Engineer: The target is a bacterial DUF4325 domain-containing protein: MIVVDKKKYKMAINETAKEVHVQVHGLIREEDAEGYMKDLQDTINKVSRREYTLVVDSTHQTPVPSKVLPQLEGAMQFYTTLGFKDILVVKPSSKIAQVQIRNVLERIVFTGKLVDKIPHSM

The starting nanobody is: EVQLVESGGGLVQPGGSLTLSCAASGFTISSAQLAWYRQAPGKKRELVAGIEISGETNYMDSVKGRFTISRDNAKNSVYLQMNSLRAEDTAVYYCAAFRFTDAMKIYWGQGTLVTVSS

The two are predicted to dock like this:
């Protein structure tokens, strides 16, 4: 069930698979951040997080400038604090973005997995 | 200037208790996600506990039932009550804040050392 469908991001809940999906279609800038965080909080508050997997769908993530990498690190680290059972980060299609995501995950406190594709459709 | 200052660390015997405090300045914690992390010598930093804007908390398994994270928005402070301390809890403890108005950048305190030793 799609809960949020906006230009820069989409959020969905798959109750059967016990997954919350977050797909970001570009860079969430400071002017978008408040709305994004409100939508995320509203979405994750609909589920028992201890029983759910968070799926961070980076499939369409494009490479970002190196000066933006700290923000990407902050976002990925933030997801780990939300109390989900598991976290899956989907590899971007772009090889350059894959390297960026891999390096970000190695630099933060990350206990989830980097996977080739989403496990279930939104 | 955003600043997080931890205090309350020290030497304690196994089974003892400590309360860690983290005073924030330069922003209001009521609008931030807050967490405690720890790093033991030679180990990677790990999440200990988190507390959301809503007040919802989560804990790593090894501390659940022994540690309590709390916040006091009026004092702009976050706390970690640590009970039934064990040798493996020895680490530098760091306060962290996730400020969404700053593009989700993580802010870290300087750390406070907790040593659990008989």
């Amino acid at each position: 069930m799609i809960v949020v469908d906006k230009k820069k991001y989409k959020m969905a809940i798959n109750e059967t698979a016990k997954e919350v999906h977050v797909q970001v279609h570009g860079l969430i800038r400071e002017e978008d951040a408040e709305g994004y965080m409100k939508d995320l909080q509203d979405t994750i508050n609909k589920v028992s997080r201890r029983e759910y997997t968070l799926v961070v769908d980076s499939t369409h993530q494009t490479p970002v400038p190196s000066k933006v990498l700290p923000q990407l690190e902050g976002a990925m680290q933030f997801y780990t604090t939300l109390g989900f059972k598991d976290i899956l980060v989907v590899k971007p299609s772009s090889k350059i973005a894959q390297v960026q995501i891999r390096n970000v995950l190695e630099r933060i406190v990350f206990t989830g997995k980097l996977v080739d594709k989403i496990p279930h459709s939104m | 200037e955003v600043q997080l200052v931890e205090s309350g660390g020290g030497l304690v015997q196994p089974g003892g208790s400590l309360t860690l405090s983290c005073a924030a300045s330069g922003f209001t914690i009521s609008s931030a996600q807050l967490a405690w992390y720890r790093q033991a010598p030679g180990k990677k930093r790990e999440l200990v506990a988190g507390i959301e804007i809503s007040g919802e908390t989560n804990y790593m398994d090894s501390v659940k039932g022994r540690f309590t994270i709390s916040r006091d928005n009026a004092k702009n402070s976050v706390y970690l009550q640590m009970n039934s301390l064990r040798a493996e809890d020895t680490a530098v403890y760091y306060c962290a804040a996730f400020r969404f108005t700053d593009a989700m950048k993580i802010y870290w305190g300087q750390g406070t050392l907790v040593t659990v030793s008989s």

Analyst: Every structure and outcome here comes from computational prediction, not measurement.

Engineer: Numbering sequentially along each chain, the binder's Met104, in CDR3, touches the target's Met37, Ala75 and Phe78. Assume we swap methionine 104 to phenylalanine. Is binding predicted to drop?

Analyst: No, it's predicted to rise. Phe104 keeps those contacts and adds the target's Tyr36 and Gly74, so the ring probably fills this hydrophobic patch between helices better. This variant becomes the template, the best design so far, on which trials build.

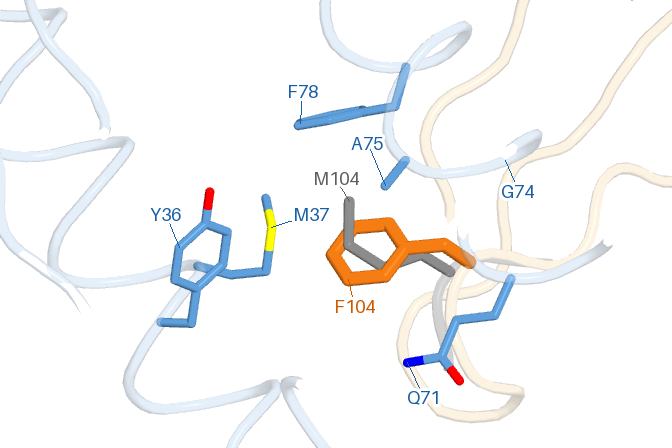
Methionine 104 to phenylalanine, old side chain gray and new orange, with target Tyr36, Met37, Gly74, Ala75 and Phe78 in blue. Each close-up shows one of several predicted models, with close polar atoms joined by dashes; the discussion ignores those that don't recur across predictions.

Engineer: Ile53, in CDR2, has no steady partner on the target. Does isoleucine 53 to proline compromise binding relative to the template?

Analyst: No, it's a predicted improvement, and it's kept. Pro53 only grazes the target's Gln41, so contacts explain little. Proline may stiffen the loop in a useful shape.

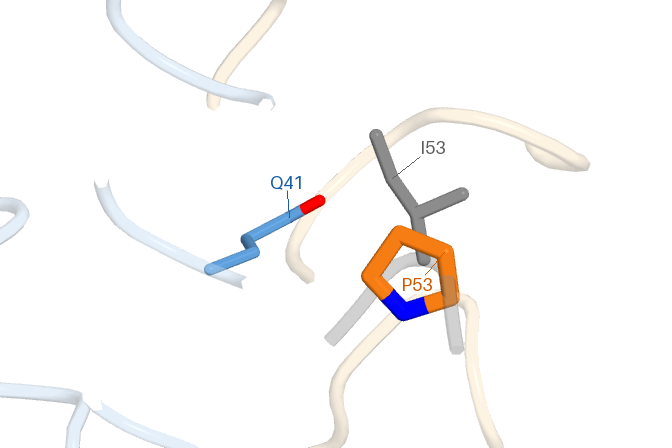
Isoleucine 53 to proline, beside target Gln41.

Engineer: Neighboring Ser54 also lacks a stable contact. Tell me if serine 54 to aspartate compromises binding.

Analyst: It doesn't; it's predicted to strengthen it, and joins the template. Asp54 hydrogen-bonds to the target's Asn45, while the binder's Glu52 and Asn58 gain contacts with target Leu82. The new bond may help seat CDR2.

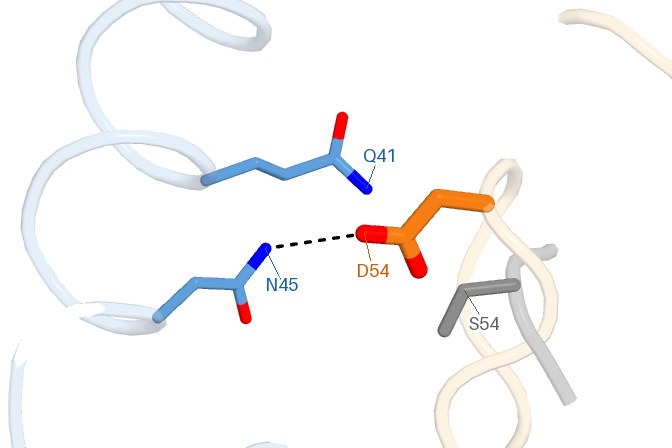
Serine 54 to aspartate, with target Gln41 and Asn45.

Engineer: The binder's Gln33 touches target Phe78 and hydrogen-bonds to Thr81, and its Glu56 skims target Asn45 and Arg49. Its Asn58 bonds to target Leu82's backbone and touches Gly83, and its Ile106 meets target Gly74 and Gln77. What are glutamine 33 to alanine, glutamate 56 to isoleucine, asparagine 58 to threonine and isoleucine 106 to leucine together likely to do to binding?

Analyst: Likely enhance it, by prediction, so all four carry forward. On the target, Phe78 stays against binder Ala33 and Gln77 against Leu106, Thr81's backbone bonds to Thr58, and Asn45 and Arg49 only brush Ile56. The binder's Phe104 also reaches the target's Ala33. The surfaces may fit more closely, but no single swap can take the credit.

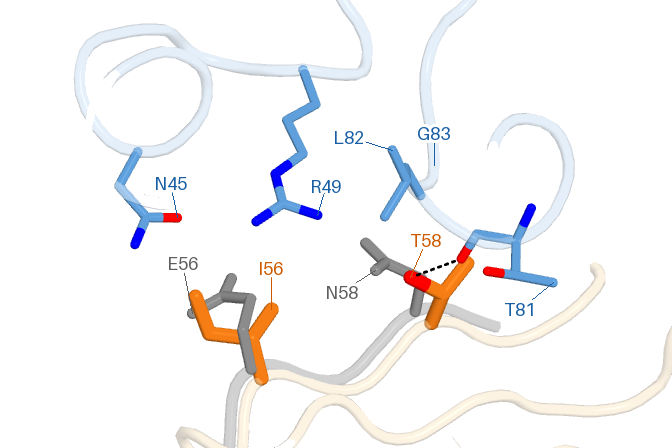
Asparagine 58 to threonine and glutamate 56 to isoleucine, with target Asn45, Arg49, Thr81, Leu82 and Gly83.

Engineer: Phe104 now sits among target Ala33, Tyr36, Met37, Ala75 and Phe78. Can I order phenylalanine 104 to tryptophan without worrying about losing binding?

Analyst: No, binding is predicted to drop, so the template stands. Trp104 adds target Ile28 and Gly74, but the binder's Phe98 loses target Gly74 and its Lys105 loses target Pro70. The bigger ring may push the rest of CDR3 out of place.

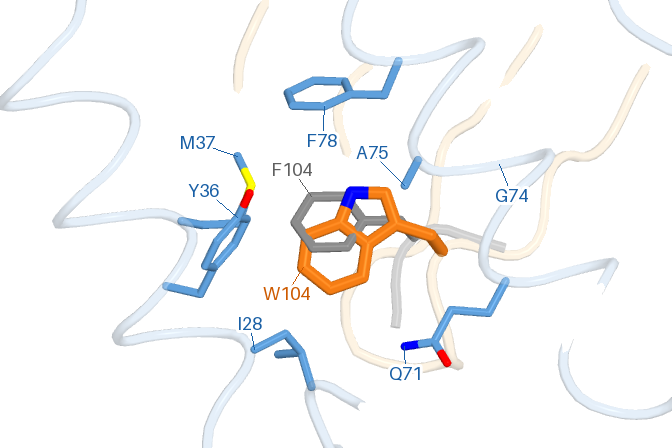
Phenylalanine 104 to tryptophan, with target Ile28, Tyr36, Met37, Gly74, Ala75 and Phe78.

Engineer: In the template, Asp54 bonds to target Asn45, Gly55 has no steady contact, Asp102 lies near the like-charged target Glu30, and Phe104 fills its patch. Tell me whether combining aspartate 54 to asparagine, glycine 55 to asparagine, aspartate 102 to glycine and phenylalanine 104 to leucine affects binding.

Analyst: It seems to: predicted binding weakens, and none is kept. Asn54 and Gly102 make only faint contact, Asn55 finds no partner, and Leu104 reaches just target Gly74 and Ala75. Lost aromatic packing and the lost hydrogen bond are plausible causes, though this trial can't separate them.

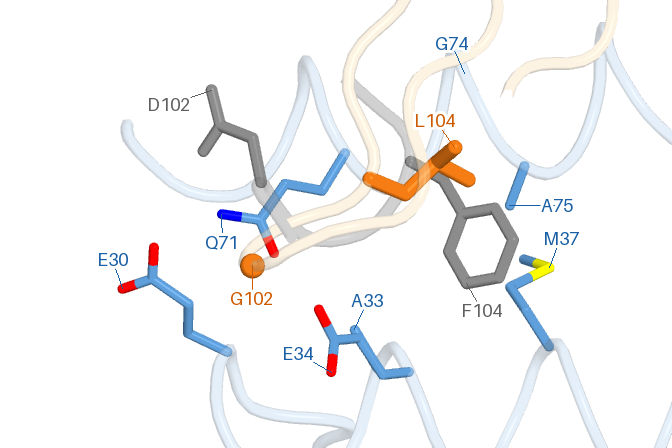
Phenylalanine 104 to leucine and aspartate 102 to glycine, with target Glu30, Ala33, Glu34, Met37, Gly74 and Ala75.

Engineer: Glu52, in CDR2, forms a salt bridge with target Arg49 and rests against Leu82. Assume we introduce glutamate 52 to tryptophan. Is binding predicted to drop?

Analyst: Yes, predicted to drop sharply, so Glu52 stays. Trp52 touches target Met37, Leu40, Gln41, Ile44, Phe78 and Leu82, but the salt bridge is gone. Broad hydrophobic contact apparently can't replace that charge pair.

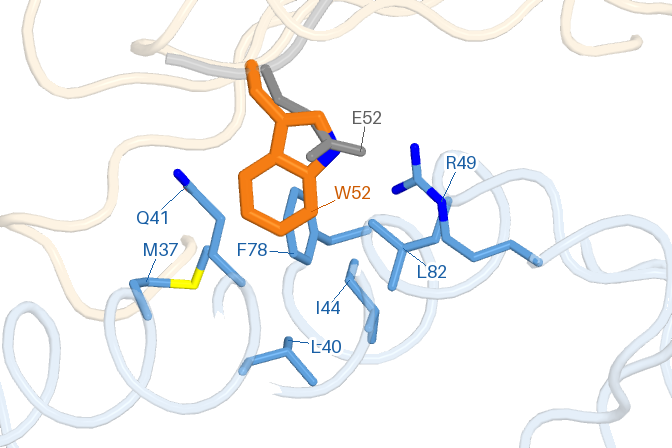
Glutamate 52 to tryptophan, with target Met37, Leu40, Gln41, Ile44, Arg49, Phe78 and Leu82.

Engineer: Lys105, in CDR3, leans on target Pro70. Does lysine 105 to leucine compromise binding relative to the template?

Analyst: No, it's predicted to roughly match the template, which stays unchanged. Leu105 keeps target Pro70 and adds Gln71, suggesting that the lysine's charge matters little.

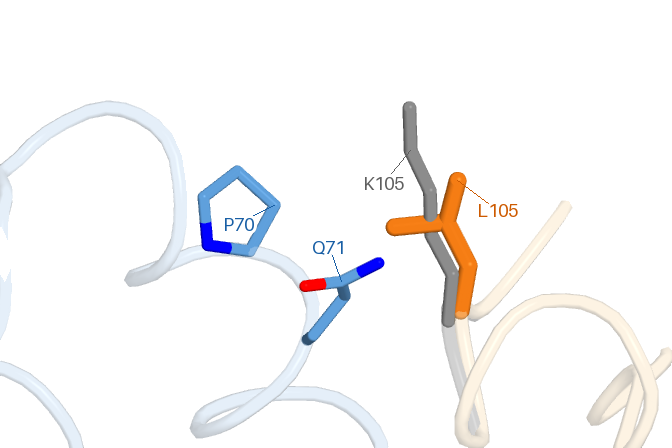
Lysine 105 to leucine, with target Pro70 and Gln71.

Engineer: The binder's Asp102 puts a negative charge near target Glu30. Tell me if aspartate 102 to glutamine compromises binding.

Analyst: No, predicted binding is intact but no better, so Asp102 remains. Gln102 removes the like-charge pairing and brushes target Glu30 and Gln71, while Phe104 loses target Ala33. The repulsion may be mild, or the effects may cancel.

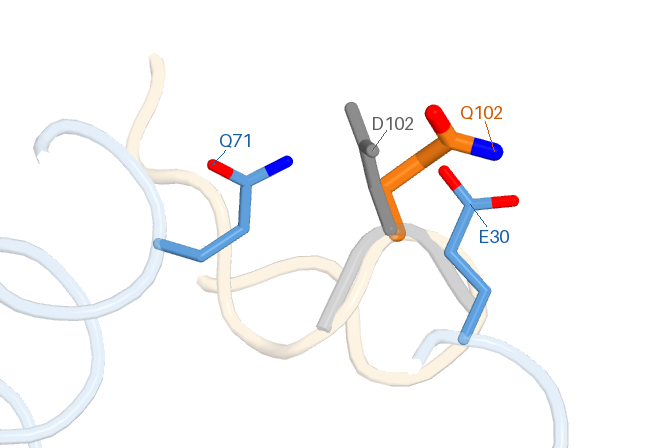
Aspartate 102 to glutamine, with target Glu30 and Gln71.

Engineer: Glu52 pairs with target Arg49, and Pro53 grazes target Gln41. In CDR3, Phe98 covers target Gly74, Gln77, Phe78 and Thr81, and Phe100 meets target Met37 and Phe78. What are glutamate 52 to aspartate, proline 53 to alanine, phenylalanine 98 to histidine and phenylalanine 100 to arginine likely to do to binding?

Analyst: Likely diminish it greatly, the prediction says, so the template holds. Asp52 keeps the salt bridge and Ala53 has no steady contact. His98 retains only target Phe78, and Arg100 lies against target Glu34 and Met37. The framework's Tyr37 also loses target Gln77 and Val109. Making two hydrophobic positions polar may disturb the central packing, but the blame can't be apportioned.

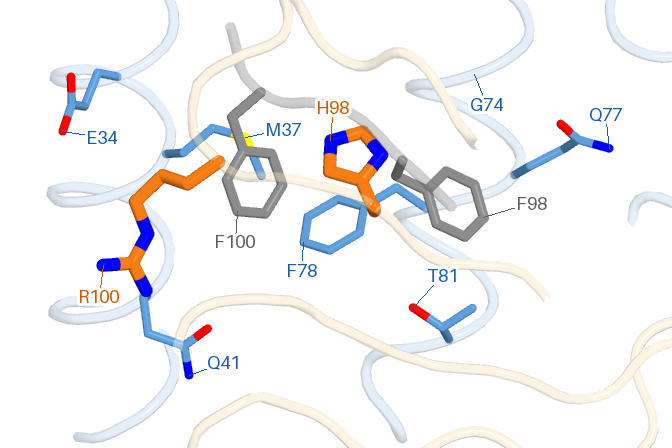
Phenylalanine 98 to histidine and phenylalanine 100 to arginine, with target Glu34, Met37, Gly74, Gln77, Phe78 and Thr81.

Engineer: Glu52 contacts target Arg49 and Leu82, Ile56 skims target Asn45 and Arg49, Asp102 faces target Glu30, and Phe104 occupies the hydrophobic patch. Can I order glutamate 52 to aspartate, isoleucine 56 to glutamine, aspartate 102 to asparagine and phenylalanine 104 to tryptophan together without losing binding?

Analyst: No, binding is expected to fall steeply, and none carries forward. Asp52 still pairs with target Arg49 but leaves Leu82, Gln56 hydrogen-bonds to that arginine, Asn102 grazes target Glu30, and Trp104 misses target Ala33. Tryptophan 104 is unfavorable alone, so it probably contributes.

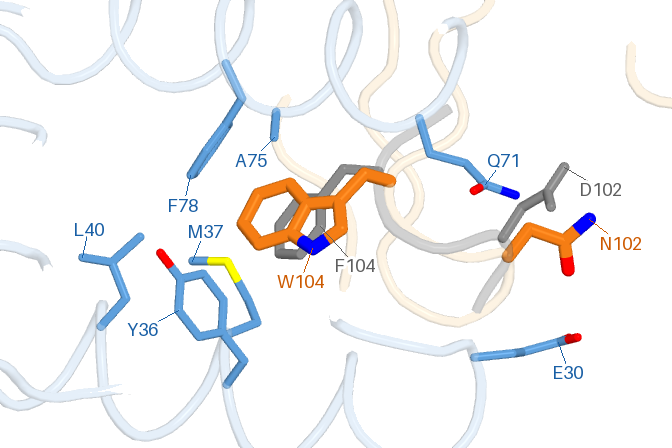
Phenylalanine 104 to tryptophan and aspartate 102 to asparagine, with target Glu30, Tyr36, Met37, Ala75 and Phe78.

Engineer: Thr58, in CDR2, bonds to target Thr81's backbone and touches Gly83. Tell me whether reverting threonine 58 to asparagine affects binding.

Analyst: It doesn't appear to in the prediction, so Thr58 stays. Asn58 bonds to the backbone of target Thr81 and Leu82 and still meets Gly83. Either small polar side chain seems to suit this helix end.

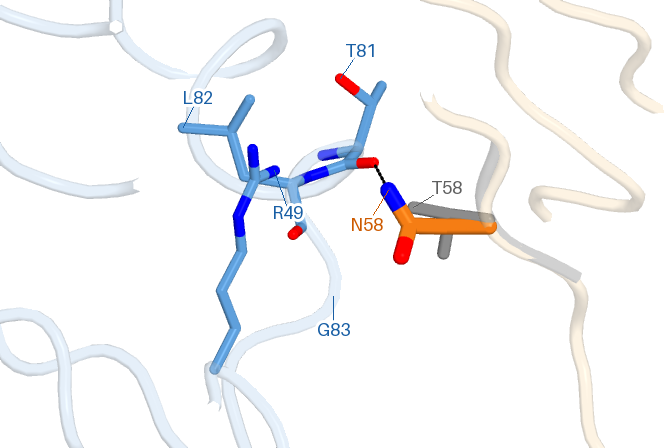
Threonine 58 to asparagine, with target Thr81, Leu82 and Gly83.

Engineer: Phe98 lies along the target helix bearing Gly74, Gln77, Phe78 and Thr81. Assume we swap phenylalanine 98 to tryptophan. Is binding predicted to drop?

Analyst: No, it's predicted to stay about level, and the template is unchanged. Trp98 keeps those contacts and hydrogen-bonds to target Gly74's backbone, while Lys105 loses target Pro70. There seems to be room for a larger ring, without net benefit.

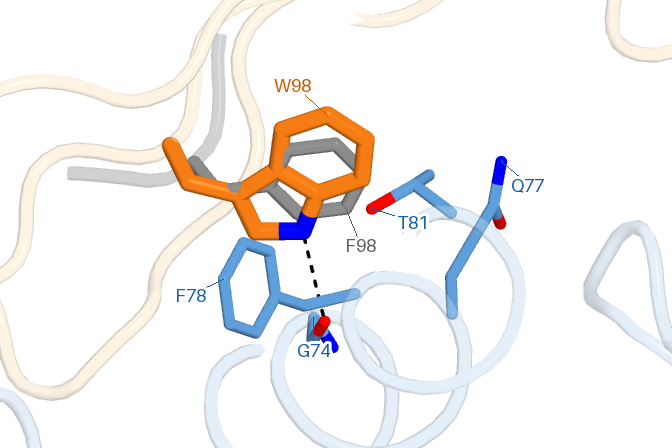
Phenylalanine 98 to tryptophan, with target Gly74, Gln77, Phe78 and Thr81.

Engineer: Against that same helix, does phenylalanine 98 to leucine compromise binding relative to the template?

Analyst: Yes, it severely compromises predicted binding, so it's dropped. Leu98 reaches only target Gly74 and Phe78, and the binder's Phe104 loses target Met37 and Phe78. A broad ring probably both covers the helix and supports nearby CDR3 packing.

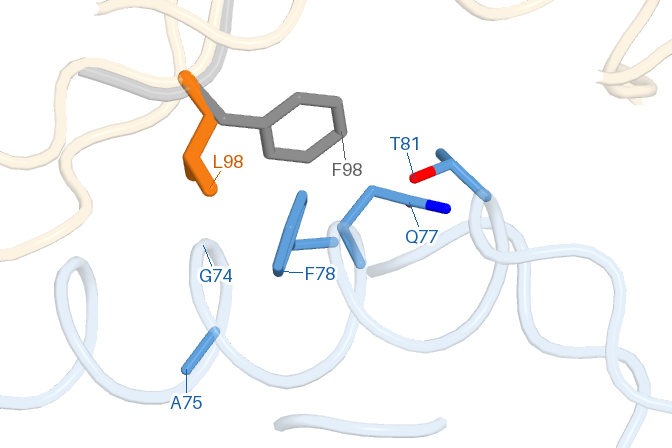
Phenylalanine 98 to leucine, with target Gly74, Ala75, Gln77, Phe78 and Thr81.

Engineer: Glu52 pairs with target Arg49, which Ile56 skims; Thr101 grazes target Glu30, and Lys105 touches target Pro70. Tell me if combining glutamate 52 to lysine, isoleucine 56 to glycine, threonine 101 to serine and lysine 105 to threonine compromises binding.

Analyst: Yes, predicted binding is heavily compromised, and the template stands. The variant can't be placed reliably on the target, so its contacts are unknown. Repulsion between Lys52 and target Arg49 is plausible, but this trial doesn't isolate it.

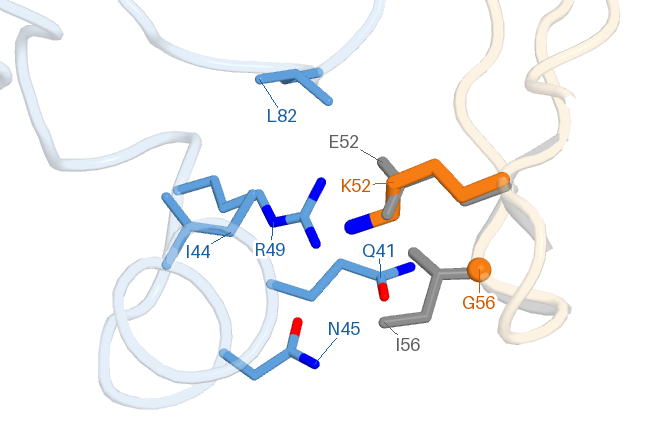
Glutamate 52 to lysine and isoleucine 56 to glycine, overlaid on the template's pose, with target Gln41, Ile44, Asn45, Arg49 and Leu82.

Engineer: Given Glu52's contacts with target Arg49 and Leu82, what's glutamate 52 to aspartate alone likely to do to binding?

Analyst: Likely diminish it, as modelled, so Glu52 remains. Asp52 keeps the salt bridge but loses target Leu82, which the binder's Thr58 picks up. Length seems to matter here as well as charge.

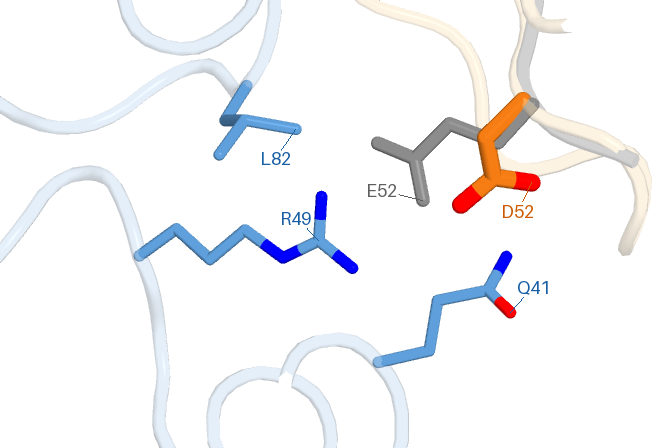
Glutamate 52 to aspartate, with target Gln41, Arg49 and Leu82.

Engineer: Phe98 still covers target Gly74, Gln77, Phe78 and Thr81. Can I order phenylalanine 98 to tyrosine without worrying about binding?

Analyst: No, binding is predicted to drop, so Phe98 stays. Tyr98 hydrogen-bonds to target Gln77 but loses Gly74, and the binder's Leu106 loses that glutamine. Since tryptophan is tolerated, the hydroxyl's placement is a likelier cause than bulk.

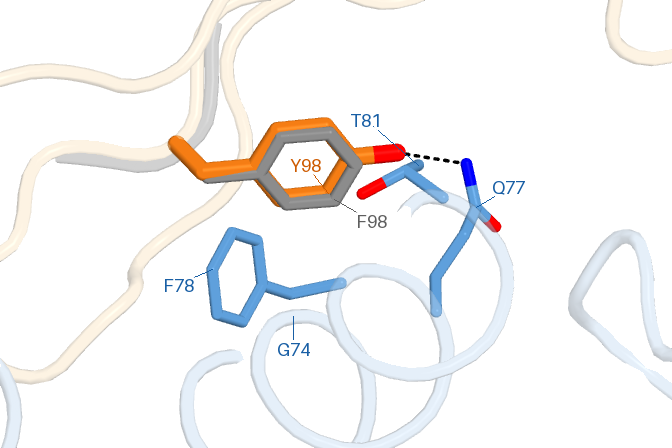
Phenylalanine 98 to tyrosine, with target Gly74, Gln77, Phe78 and Thr81.

Engineer: Which design ranks best overall?

Analyst: The template from the fourth trial, predicted to bind far better than the start. It carries Ala33, Pro53, Asp54, Ile56, Thr58, Phe104 and Leu106: EVQLVESGGGLVQPGGSLTLSCAASGFTISSAALAWYRQAPGKKRELVAGIEPDGITTYMDSVKGRFTISRDNAKNSVYLQMNSLRAEDTAVYYCAAFRFTDAFKLYWGQGTLVTVSS

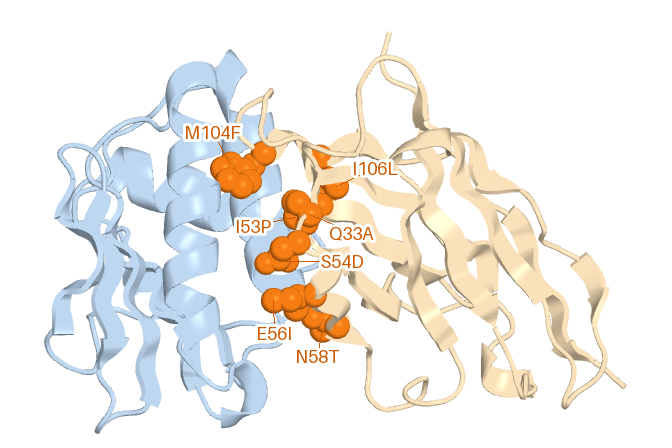
The final complex, target pale blue and binder pale orange, with side chains that differ from the start as orange spheres.

Engineer: What does this target want from a binder?

Analyst: The predictions favor CDR3 aromatics against the target's helices around Met37 and Phe78: phenylalanine at 104, and phenylalanine or tryptophan at 98. The binder's Phe100 and framework Tyr37, Arg45 and Leu47 extend the interface, though none is tested alone. In CDR2, the predictions favor glutamate at 52 to reach target Arg49 and Leu82, proline at 53, and aspartate at 54 facing target Asn45. Binder position 58 accepts threonine or asparagine, 102 tolerates glutamine, and 105 tolerates leucine.

They disfavor tryptophan at 104, leucine or tyrosine at 98, and a shorter acid or bulky aromatic at 52. Extra contacts alone don't ensure better predicted binding, especially when they cost the salt bridge or neighboring packing.